# Tuning a nanobody against an ASCH domain-containing protein

The target, an ASCH domain-containing protein or one domain of it: MISTEEYKRTDAQPELYTLLSTGRVLHLTLKRKWFEMIAKGIKTEEYREIKPYWTKRFKNFLVEQPFDYIIFKNGYAKNCPEMKVELLGIEFGESKVEWSGEKQKCYVLKLGKILYCNALM

The starting nanobody (VHH): EVKLVESGGGLVQPGGSLRLSCAASGSLSSLEMVGWYRQTPGKQRDLVADIVGEDLIDYGDSVKGRFTISRDNTKNTVYLQMNSLKPEDTAVYYCYGLLKRGRLYWGQGTQVTVSS

In silico complex, binder last:
């Protein structure tokens, strides 16, 4: 697997913002711990409960029109850290305790390359 | 590989009923989501009804209370019972199935026409 360090070294380009604006984007918020683990390439999945709210949001991806990317934010402040990550797919599975704090059946968002990150790691 | 084949469409008068069937050519239990969308010409497909996992059922707002989705894993078939049909229910009805790994399958569609 390509490491987060390799990705950061090769892909720090301002023009990526223009290119990335052409795809459908899923916007999600993460606590700092999980945000940093994804940014470092340690955590390669994100999880959401199988509940009506997430089922409706992900049904659009799974059945109607896929998201190409996720923008993760650490917090809700206007200038909070954010990163743009490939969304490789959404699967049904179980969360990993080391990446979510619990083990449960959930939607598993499979993460790919980090295309942009405005947090210094 | 999964193939989905719809049947049971046709012409029916307003207020009537139809029952659609969707036969799966693989194990229906391997599909994490199964259900029905419909499409009228020139419009996007709209959710009619689906089942997520074993028993999480969702219905489109316009069909809730009139349509019932069910599945029979021993017959590898998903059913859509459509009651109190209205002209606005006229559409091509598509069965769909989604594997655990996110692989999506669609049937070929069956026409339902509600007209006097």
């Amino acid at each position: 697997m390509i490491s987060t360090e390799e990705y950061k070294r090769t892909d720090a380009q301002p023009e990526l913002y223009t290119l990335l604006s052409t795809g459908r984007v899923l916007h999600l918020t993460l606590k700092r711990k999980w945000f940093e683990m994804i940014a470092k390439g340690i955590k390669t999945e994100e999880y959401r409960e199988i509940k009506p709210y997430w089922t409706k949001r992900f049904k659009n991806f799974l059945v109607e029109q896929p998201f190409d990317y996720i923008i993760f934010k650490n917090g809700y402040a206007k200038n909070c850290p954010e990163m743009k990550v490939e969304l490789l797919g959404i699967e049904f599975g179980e969360s990993k305790v080391e990446w979510s704090g619990e083990k449960q059946k959930c939607y598993v968002l499979k993460l790919g390359k980090i295309l942009y990150c405005n947090a210094l790691m | 590989e999964v193939k989905l084949v719809e049947s049971g469409g046709g012409l029916v008068q307003p207020g009537g009923s139809l029952r659609l069937s969707c036969a799966a050519s693989g194990s229906l239990s391997s599909l994490e989501m199964v259900g029905w969308y419909r499409q009228t010409p020139g419009k996007q497909r709209d959710l009619v009804a689906d089942i997520v996992g074993e028993d999480l059922i969702d219905y489109g707002d316009s069909v809730k209370g009139r349509f019932t989705i069910s599945r029979d894993n021993t017959k590898n078939t998903v059913y859509l019972q459509m009651n109190s049909l209205k002209p606005e229910d006229t559409a091509v009805y598509y069965c769909y199935g989604l594997l655990k790994r996110g692989r999506l399958y669609w049937g070929q569609g069956t026409q339902v026409t509600v007209s006097s």

The site has two parts. A mostly helical stretch of the target presents Lys59, the hydrophobic pair Leu62 and Val63, and Glu64, while a strand presents Glu91 and Phe92. The binder meets Lys59 with two CDR2 aspartates, Val63 with CDR3 and framework side chains, and the strand with CDR1 and CDR3. Numbering is sequential along each chain and follows no antibody scheme.

Every structure and outcome here reflects how a prediction model sees the interface, and none comes from an experiment. Each trial is built on, and compared with, the best design so far, called the baseline.

## Around target Val63 and the Glu91–Phe92 strand

Trial 1 swaps binder Tyr96 to Met and scores below the baseline. Tyr96, at the base of CDR3, rests against target Val63, and with methionine there the model cannot place the binder reliably. Both side chains can make hydrophobic contacts, so the difference may lie in the broad, rigid face that a ring offers to a small branched residue.

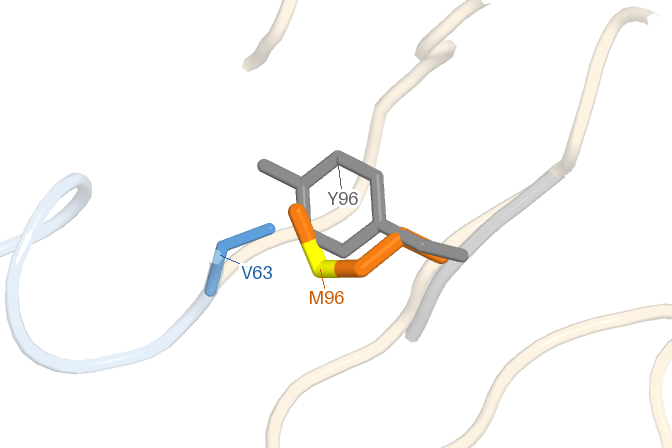
Binder Tyr96 to Met beside target Val63, with the old side chain gray, the new one orange and the target blue. Only one of the repeated predictions is pictured each time, with dashes for its possible hydrogen bonds; the description keeps to bonds found in a majority of the models.

Trial 2 changes Glu32 to Val in the binder's CDR1, which is computed to be unfavorable. Despite its charge, the glutamate lies against target Phe92, whereas the valine variant has no dependable binding geometry. A long polar side chain can touch a ring with its methylene groups, and valine may lack the reach to do the same.

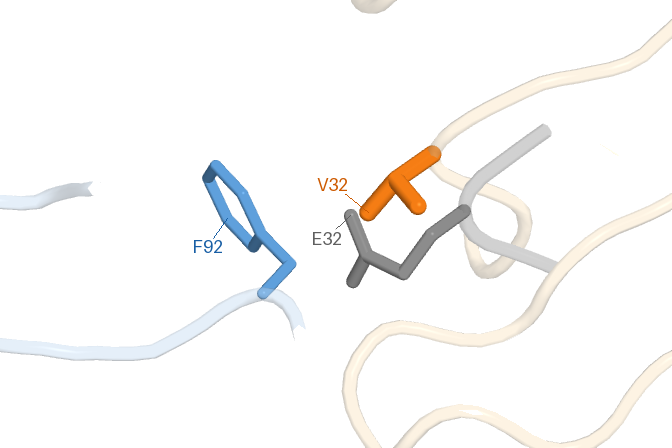
Binder Glu32 to Val, shown with target Phe92.

Trial 3 takes binder Arg101 to Lys, and the modelled interface improves. The CDR3 arginine forms a salt bridge with target Glu91. Lysine keeps that bridge and also packs against the glutamate, which suggests that its slimmer end fits more closely while delivering the same charge. Lys101 joins the baseline.

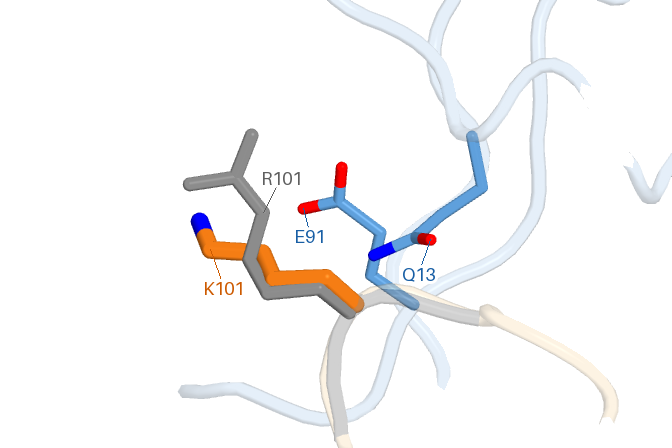
Binder Arg101 to Lys near target Gln13 and Glu91, with the old binder laid onto the new pose.

Trial 4 combines Glu32 to Arg with Leu99 to Tyr, and the result is expected to be a weaker binder. In the baseline, binder Glu32 leans on target Phe92 and binder Leu99, in CDR3, only grazes it. The variant gives no trustworthy complex, so its contacts cannot show whether the charge reversal, the added ring or both are responsible.

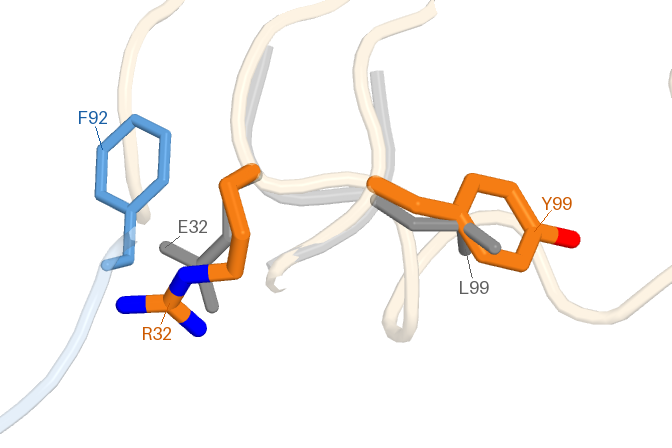
Binder Glu32 to Arg and Leu99 to Tyr around target Phe92.

Trial 5 swaps Arg103 to Leu and Leu104 to Tyr in the binder's CDR3, and scores far below the baseline. Arg103 has no steady partner, and Leu104 lightly touches target Leu62 and Val63. After the swaps, the binder's placement is uncertain. Tyrosine may be too bulky beside that patch, or the arginine may matter to the loop indirectly, but the two effects are not separated.

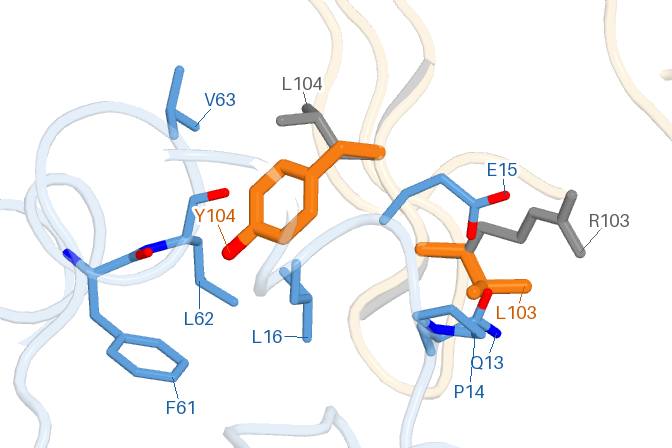
Binder Arg103 to Leu and Leu104 to Tyr laid onto the earlier pose, with target Gln13 to Leu16 and Phe61 to Val63.

Trial 6 tries binder Glu32 to Arg alone, and the modelled interface deteriorates. The glutamate's contact with target Phe92 gives way to a complex the model cannot settle. On this baseline, then, arginine is unfavorable even without the tyrosine that accompanies it in trial 4. Since arginine is long, reach alone cannot explain what position 32 prefers.

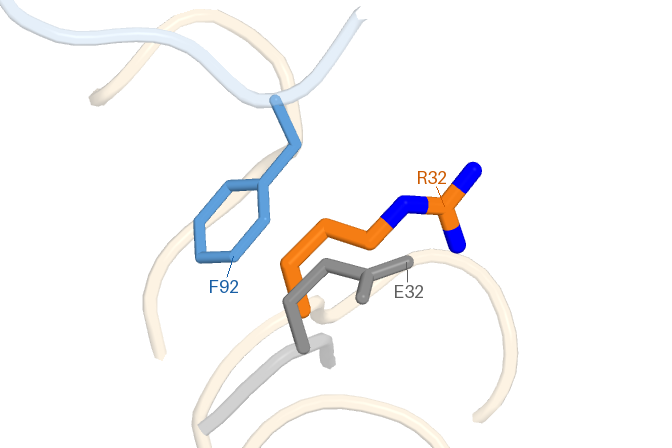
Binder Glu32 to Arg next to target Phe92.

## The target's helical face and the loops against it

Trial 7 swaps binder Leu98 to Val and is computed to be favorable. The CDR3 leucine packs against target Leu62 and Phe92, while valine only brushes those two and Val63. The binder also shifts: its Leu56 gains a contact with target Ile50, its Met33 leaves target Lys59, and its Lys100 stops packing against Phe92. The smaller side chain may let the whole nanobody sit more comfortably despite looser local contact. Val98 is carried forward with Lys101.

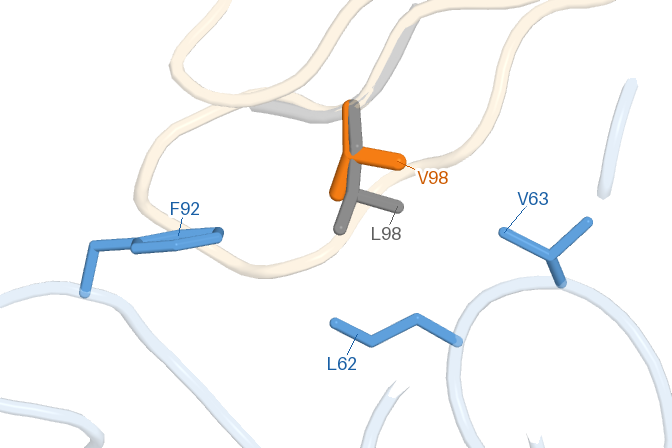
Binder Leu98 to Val among target Leu62, Val63 and Phe92, with the old binder laid onto the new pose.

Trial 8 pairs Val98 to Tyr with Gly102 to Trp, giving what is expected to be a much weaker binder. Binder Val98 sits lightly against target Leu62, Val63 and Phe92, and binder Gly102 skims target Leu62 and Ile90. No convincing arrangement emerges with two large rings in CDR3. Crowding is a plausible cause, since a light contact need not mean that there is room to fill.

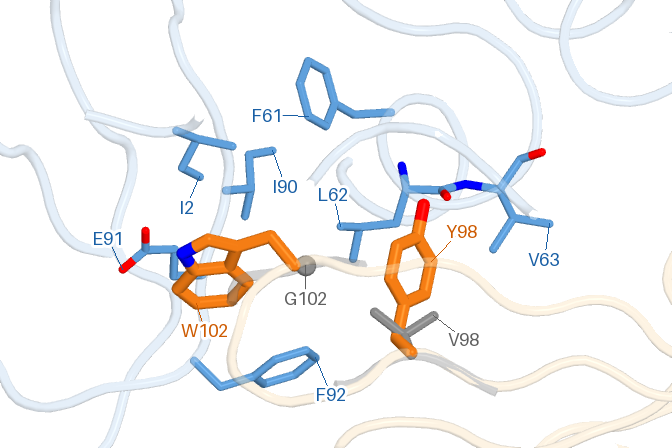
Binder Val98 to Tyr and Gly102 to Trp laid onto the earlier pose, with target residues including Leu62, Val63, Ile90 and Phe92.

Trial 9 changes binder Asp50 to Ser, and the modelled interface deteriorates sharply. This CDR2 aspartate forms a salt bridge with target Lys59, whereas serine hardly reaches Lys59 or target Thr55. The pose shifts, bringing binder Met33, Arg45 and Leu47 against target Lys59, Glu64 and Val63, respectively, and taking binder Trp106 off Val63. The new packing apparently cannot make up for the lost charge pair and tryptophan contact.

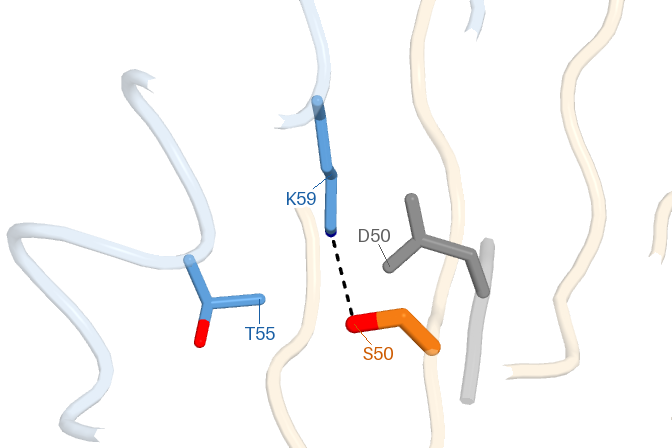
Binder Asp50 to Ser with target Thr55 and Lys59.

Trial 10 swaps binder Arg103 to Glu and Leu104 to Glu, a pair computed to be strongly unfavorable. Arg103 still has no stable contact, but in this baseline Leu104 packs against target Val63. The model cannot dock the variant with confidence. Putting a carboxylate against a hydrophobic residue is probably costly, although the large change in loop charge could also contribute.

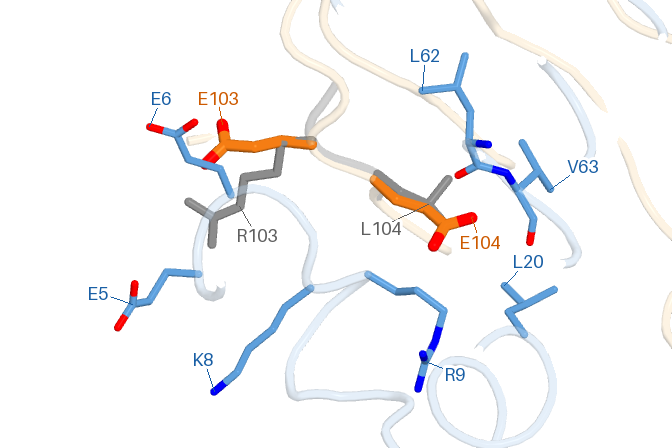
Binder Arg103 to Glu and Leu104 to Glu laid onto the earlier pose, with target residues including Lys8, Arg9, Leu62 and Val63.

Trial 11 takes Met33 to Ser in the binder's CDR1 and scores far below the baseline. Methionine lies against target Phe92, and the serine variant has no well-defined pose. A flexible, sulfur-containing chain suits an aromatic surface, and serine is likely too short and polar to stand in for it.

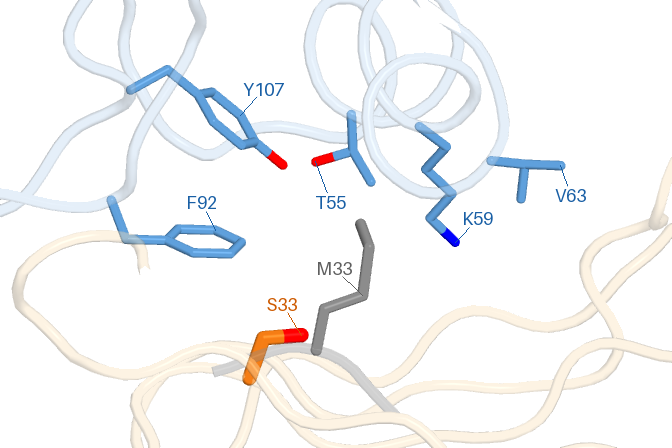
Binder Met33 to Ser with target Thr55, Lys59, Val63, Phe92 and Tyr107.

## The flank of CDR3 and target Phe92

Trial 12 swaps binder Tyr105 to Ser and scores about level with the baseline. Neither residue makes a lasting contact with the target, which fits the neutral result. Elsewhere, binder Met33 gains target Leu62, binder Val52 and Leu56 gain target Thr55, and Leu56 loses target Ile50. These adjustments bring no clear benefit, and the baseline keeps Tyr105.

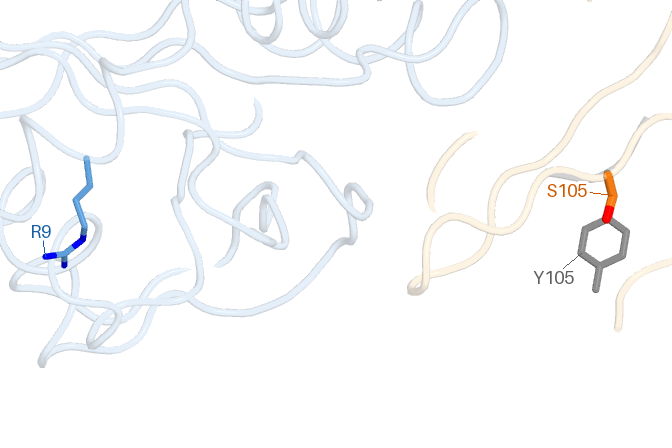
Binder Tyr105 to Ser, shown with target Arg9.

Trial 13 combines Glu32 to Arg with Leu99 to Asn, and the variant is expected to be a much stronger binder. Locally, little changes: binder Arg32 rests on target Phe92 as the glutamate does, and binder Asn99 grazes it as the leucine does. Farther away, binder Met33 picks up target Leu62, and binder Val52 and Leu56 pick up target Thr55.

Those same gains appear in trial 12 without a benefit, so the contacts do not readily explain the result. Nor can Asn99 take sole credit, because it is never tried alone and the test of Arg32 alone predates Val98. Both swaps enter the baseline as a pair.

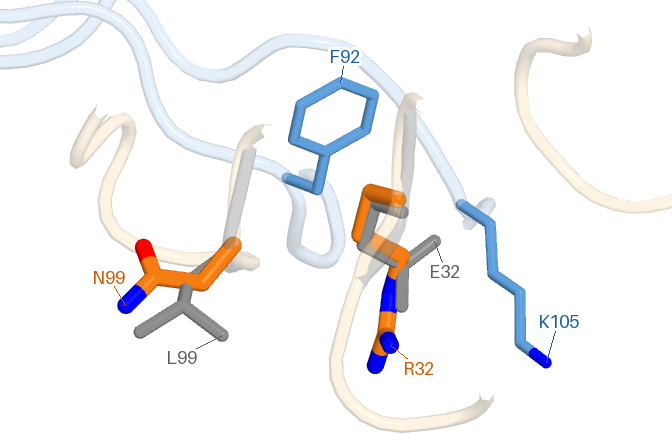
Binder Glu32 to Arg and Leu99 to Asn with target Phe92 and Lys105.

Trial 14 changes binder Leu104 to Trp and is computed to be highly unfavorable. Leucine sits against target Val63, while tryptophan leaves the binding mode unresolved. This single swap suggests that the position needs a hydrophobic side chain of moderate size, a reading that also fits the paired swaps placing tyrosine or glutamate here.

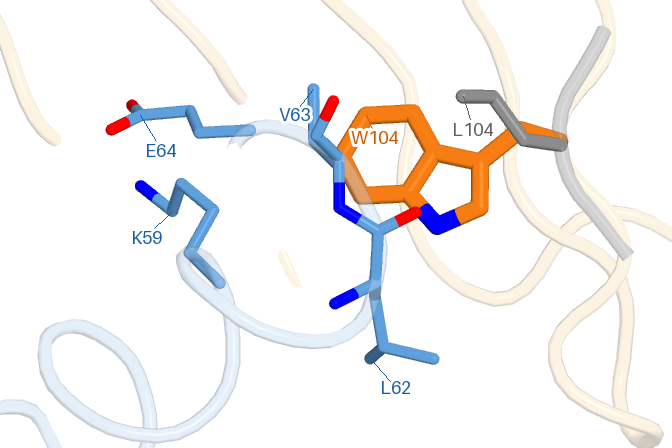
Binder Leu104 to Trp laid onto the earlier pose, beside target Lys59, Leu62, Val63 and Glu64.

## Along the target from Pro52 to Val63

Trial 15 swaps Leu56 to Val in the binder's CDR2, and it scores below the baseline. Leucine spans target Lys51, Pro52 and Thr55, but valine retains only Pro52. Both are hydrophobic, so the loss of reach is the likely cause. The same shortening is favorable at binder position 98, which shows how much a swap depends on its surroundings.

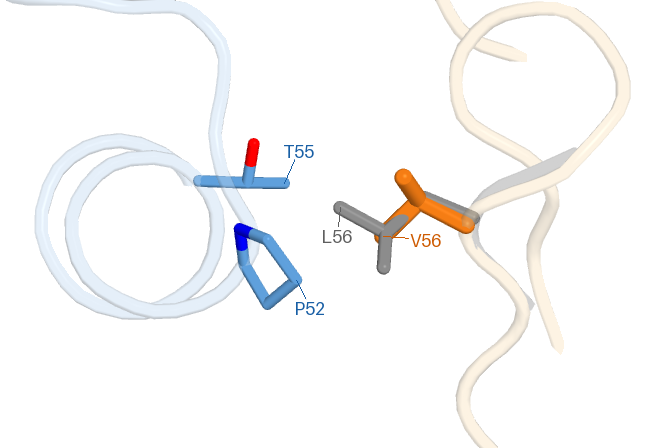
Binder Leu56 to Val near target Pro52 and Thr55, with the old binder laid onto the new pose.

Trial 16 takes binder Gly102 to Ala, and the modelled interface deteriorates markedly. Both residues make only glancing contact with target Leu62 and Ile90. However, binder Tyr37 loses its hydrogen bond to target Glu64, and binder Lys101 no longer packs against target Glu91. Glycine allows backbone angles that other residues disfavor, so even one methyl group may alter CDR3 enough to disturb contacts elsewhere.

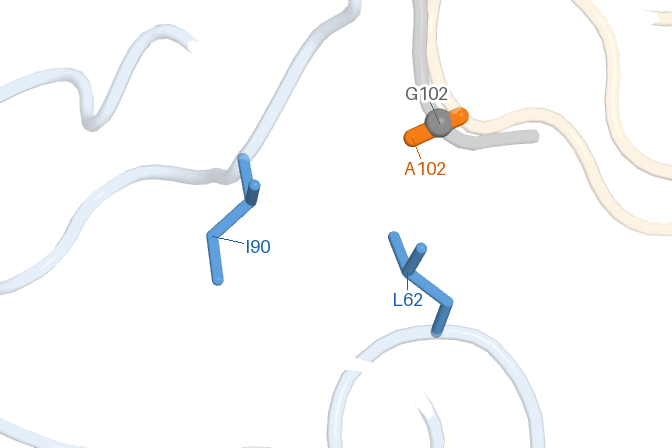
Binder Gly102 to Ala with target Leu62 and Ile90.

Trial 17 changes binder Met33 to Tyr, and a much weaker binder is expected. Methionine touches both target Leu62 and Phe92. Tyrosine packs against target Thr55, Lys59 and Leu62 and hydrogen bonds to the Thr55 backbone, but gives up Phe92. Meanwhile, binder Lys100 regains packing with Phe92, and binder Leu56 loses target Lys51. Taken with the serine result, this suggests that a flexible hydrophobic link from position 33 to Phe92 matters more than added contacts on the helix.

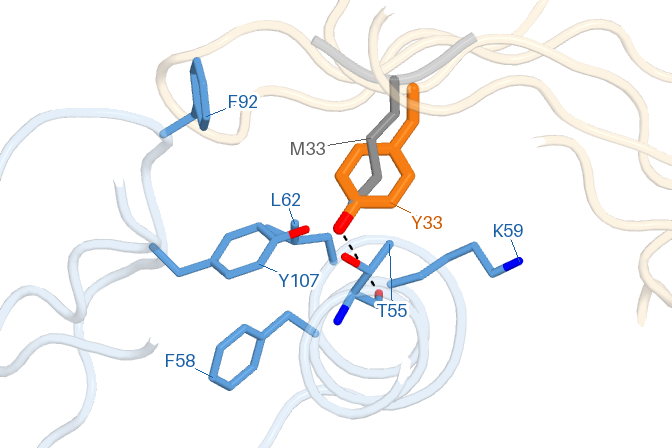
Binder Met33 to Tyr among target Thr55, Phe58, Lys59, Leu62, Phe92 and Tyr107.

Trial 18 swaps binder Gly102 to Asp and scores far below the baseline. Glycine just touches target Leu62 and Ile90, and with aspartate the model finds no reliable fit. Any backbone strain seen with alanine would plausibly apply here too, along with the cost of bringing a charge near two hydrophobic side chains.

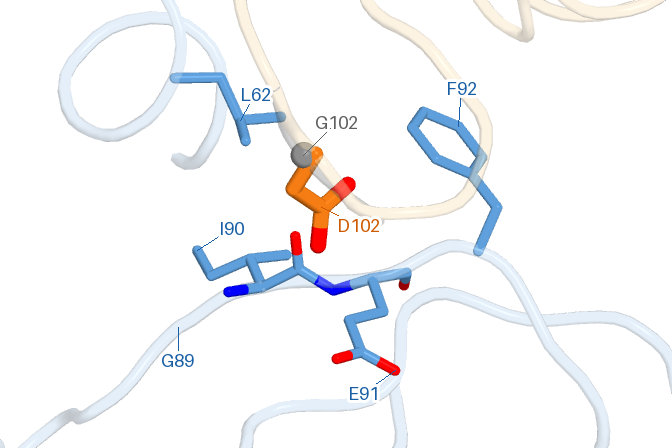
Binder Gly102 to Asp laid onto the earlier pose, near target Leu62 and Gly89 through Phe92.

Trial 19 takes binder Tyr96 to Lys, which is computed to be strongly unfavorable. Tyrosine still lies against target Val63, whereas the lysine variant cannot be positioned with any certainty. As with methionine, losing the ring probably removes a useful packing surface, and a positive charge is likely an even poorer neighbor for valine.

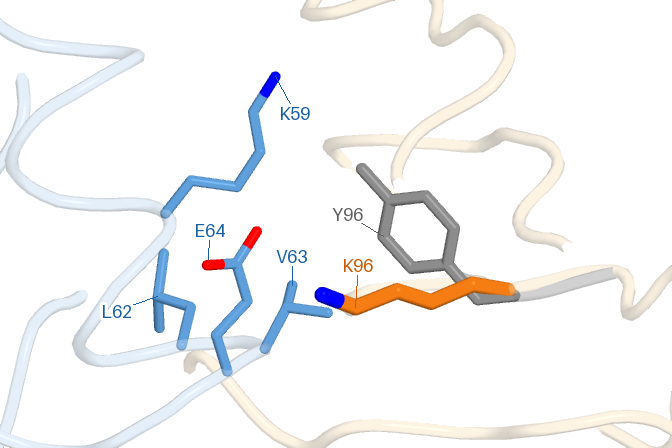
Binder Tyr96 to Lys laid onto the earlier pose, with target Lys59, Leu62, Val63 and Glu64.

## What this target wants from a binder

The best design is the one from trial 13, which scores far above the starting nanobody and has a confidently predicted interface. It carries Glu32 to Arg, Leu98 to Val, Leu99 to Asn and Arg101 to Lys.

Its sequence: EVKLVESGGGLVQPGGSLRLSCAASGSLSSLRMVGWYRQTPGKQRDLVADIVGEDLIDYGDSVKGRFTISRDNTKNTVYLQMNSLKPEDTAVYYCYGVNKKGRLYWGQGTQVTVSS

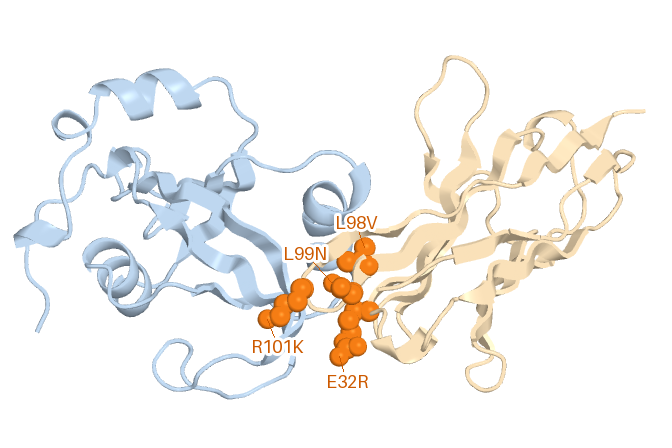
The whole final complex, with the target pale blue, the binder pale orange and the side chains that differ from the start as orange spheres.

On the helical face, the predictions favor hydrophobic packing flanked by polar contacts. Binder Tyr37, Tyr96, Leu104 and Trp106 gather around target Val63, with a ring preferred at 96 and a medium aliphatic chain at 104. Tyr37 also hydrogen bonds to target Glu64, and the compact binder Val98 meets target Leu62. In CDR2, acidic Asp50 pairs with target Lys59, and Asp58 with target Lys56 and Lys59. Binder Leu56 has the reach to cover target Lys51, Pro52 and Thr55. The roles of binder Tyr37, Asp58 and Trp106 rest on modelled contacts alone, since none is swapped.

On the strand, the predictions favor binder Lys101 opposite target Glu91 and a flexible Met33 linking target Phe92 with Leu62. Binder Lys100 adds a backbone-to-backbone hydrogen bond with Phe92. Binder Arg32 and Asn99 are supported only together, in a design that already has Val98.

The swaps to avoid, by these predictions, are those that remove the binder's charge at 50, shorten 56, replace the ring at 96, put serine or tyrosine at 33, or add a side chain at Gly102. Large rings or new charges in CDR3 facing target Leu62 and Val63 also fare poorly, although several are tested only in pairs.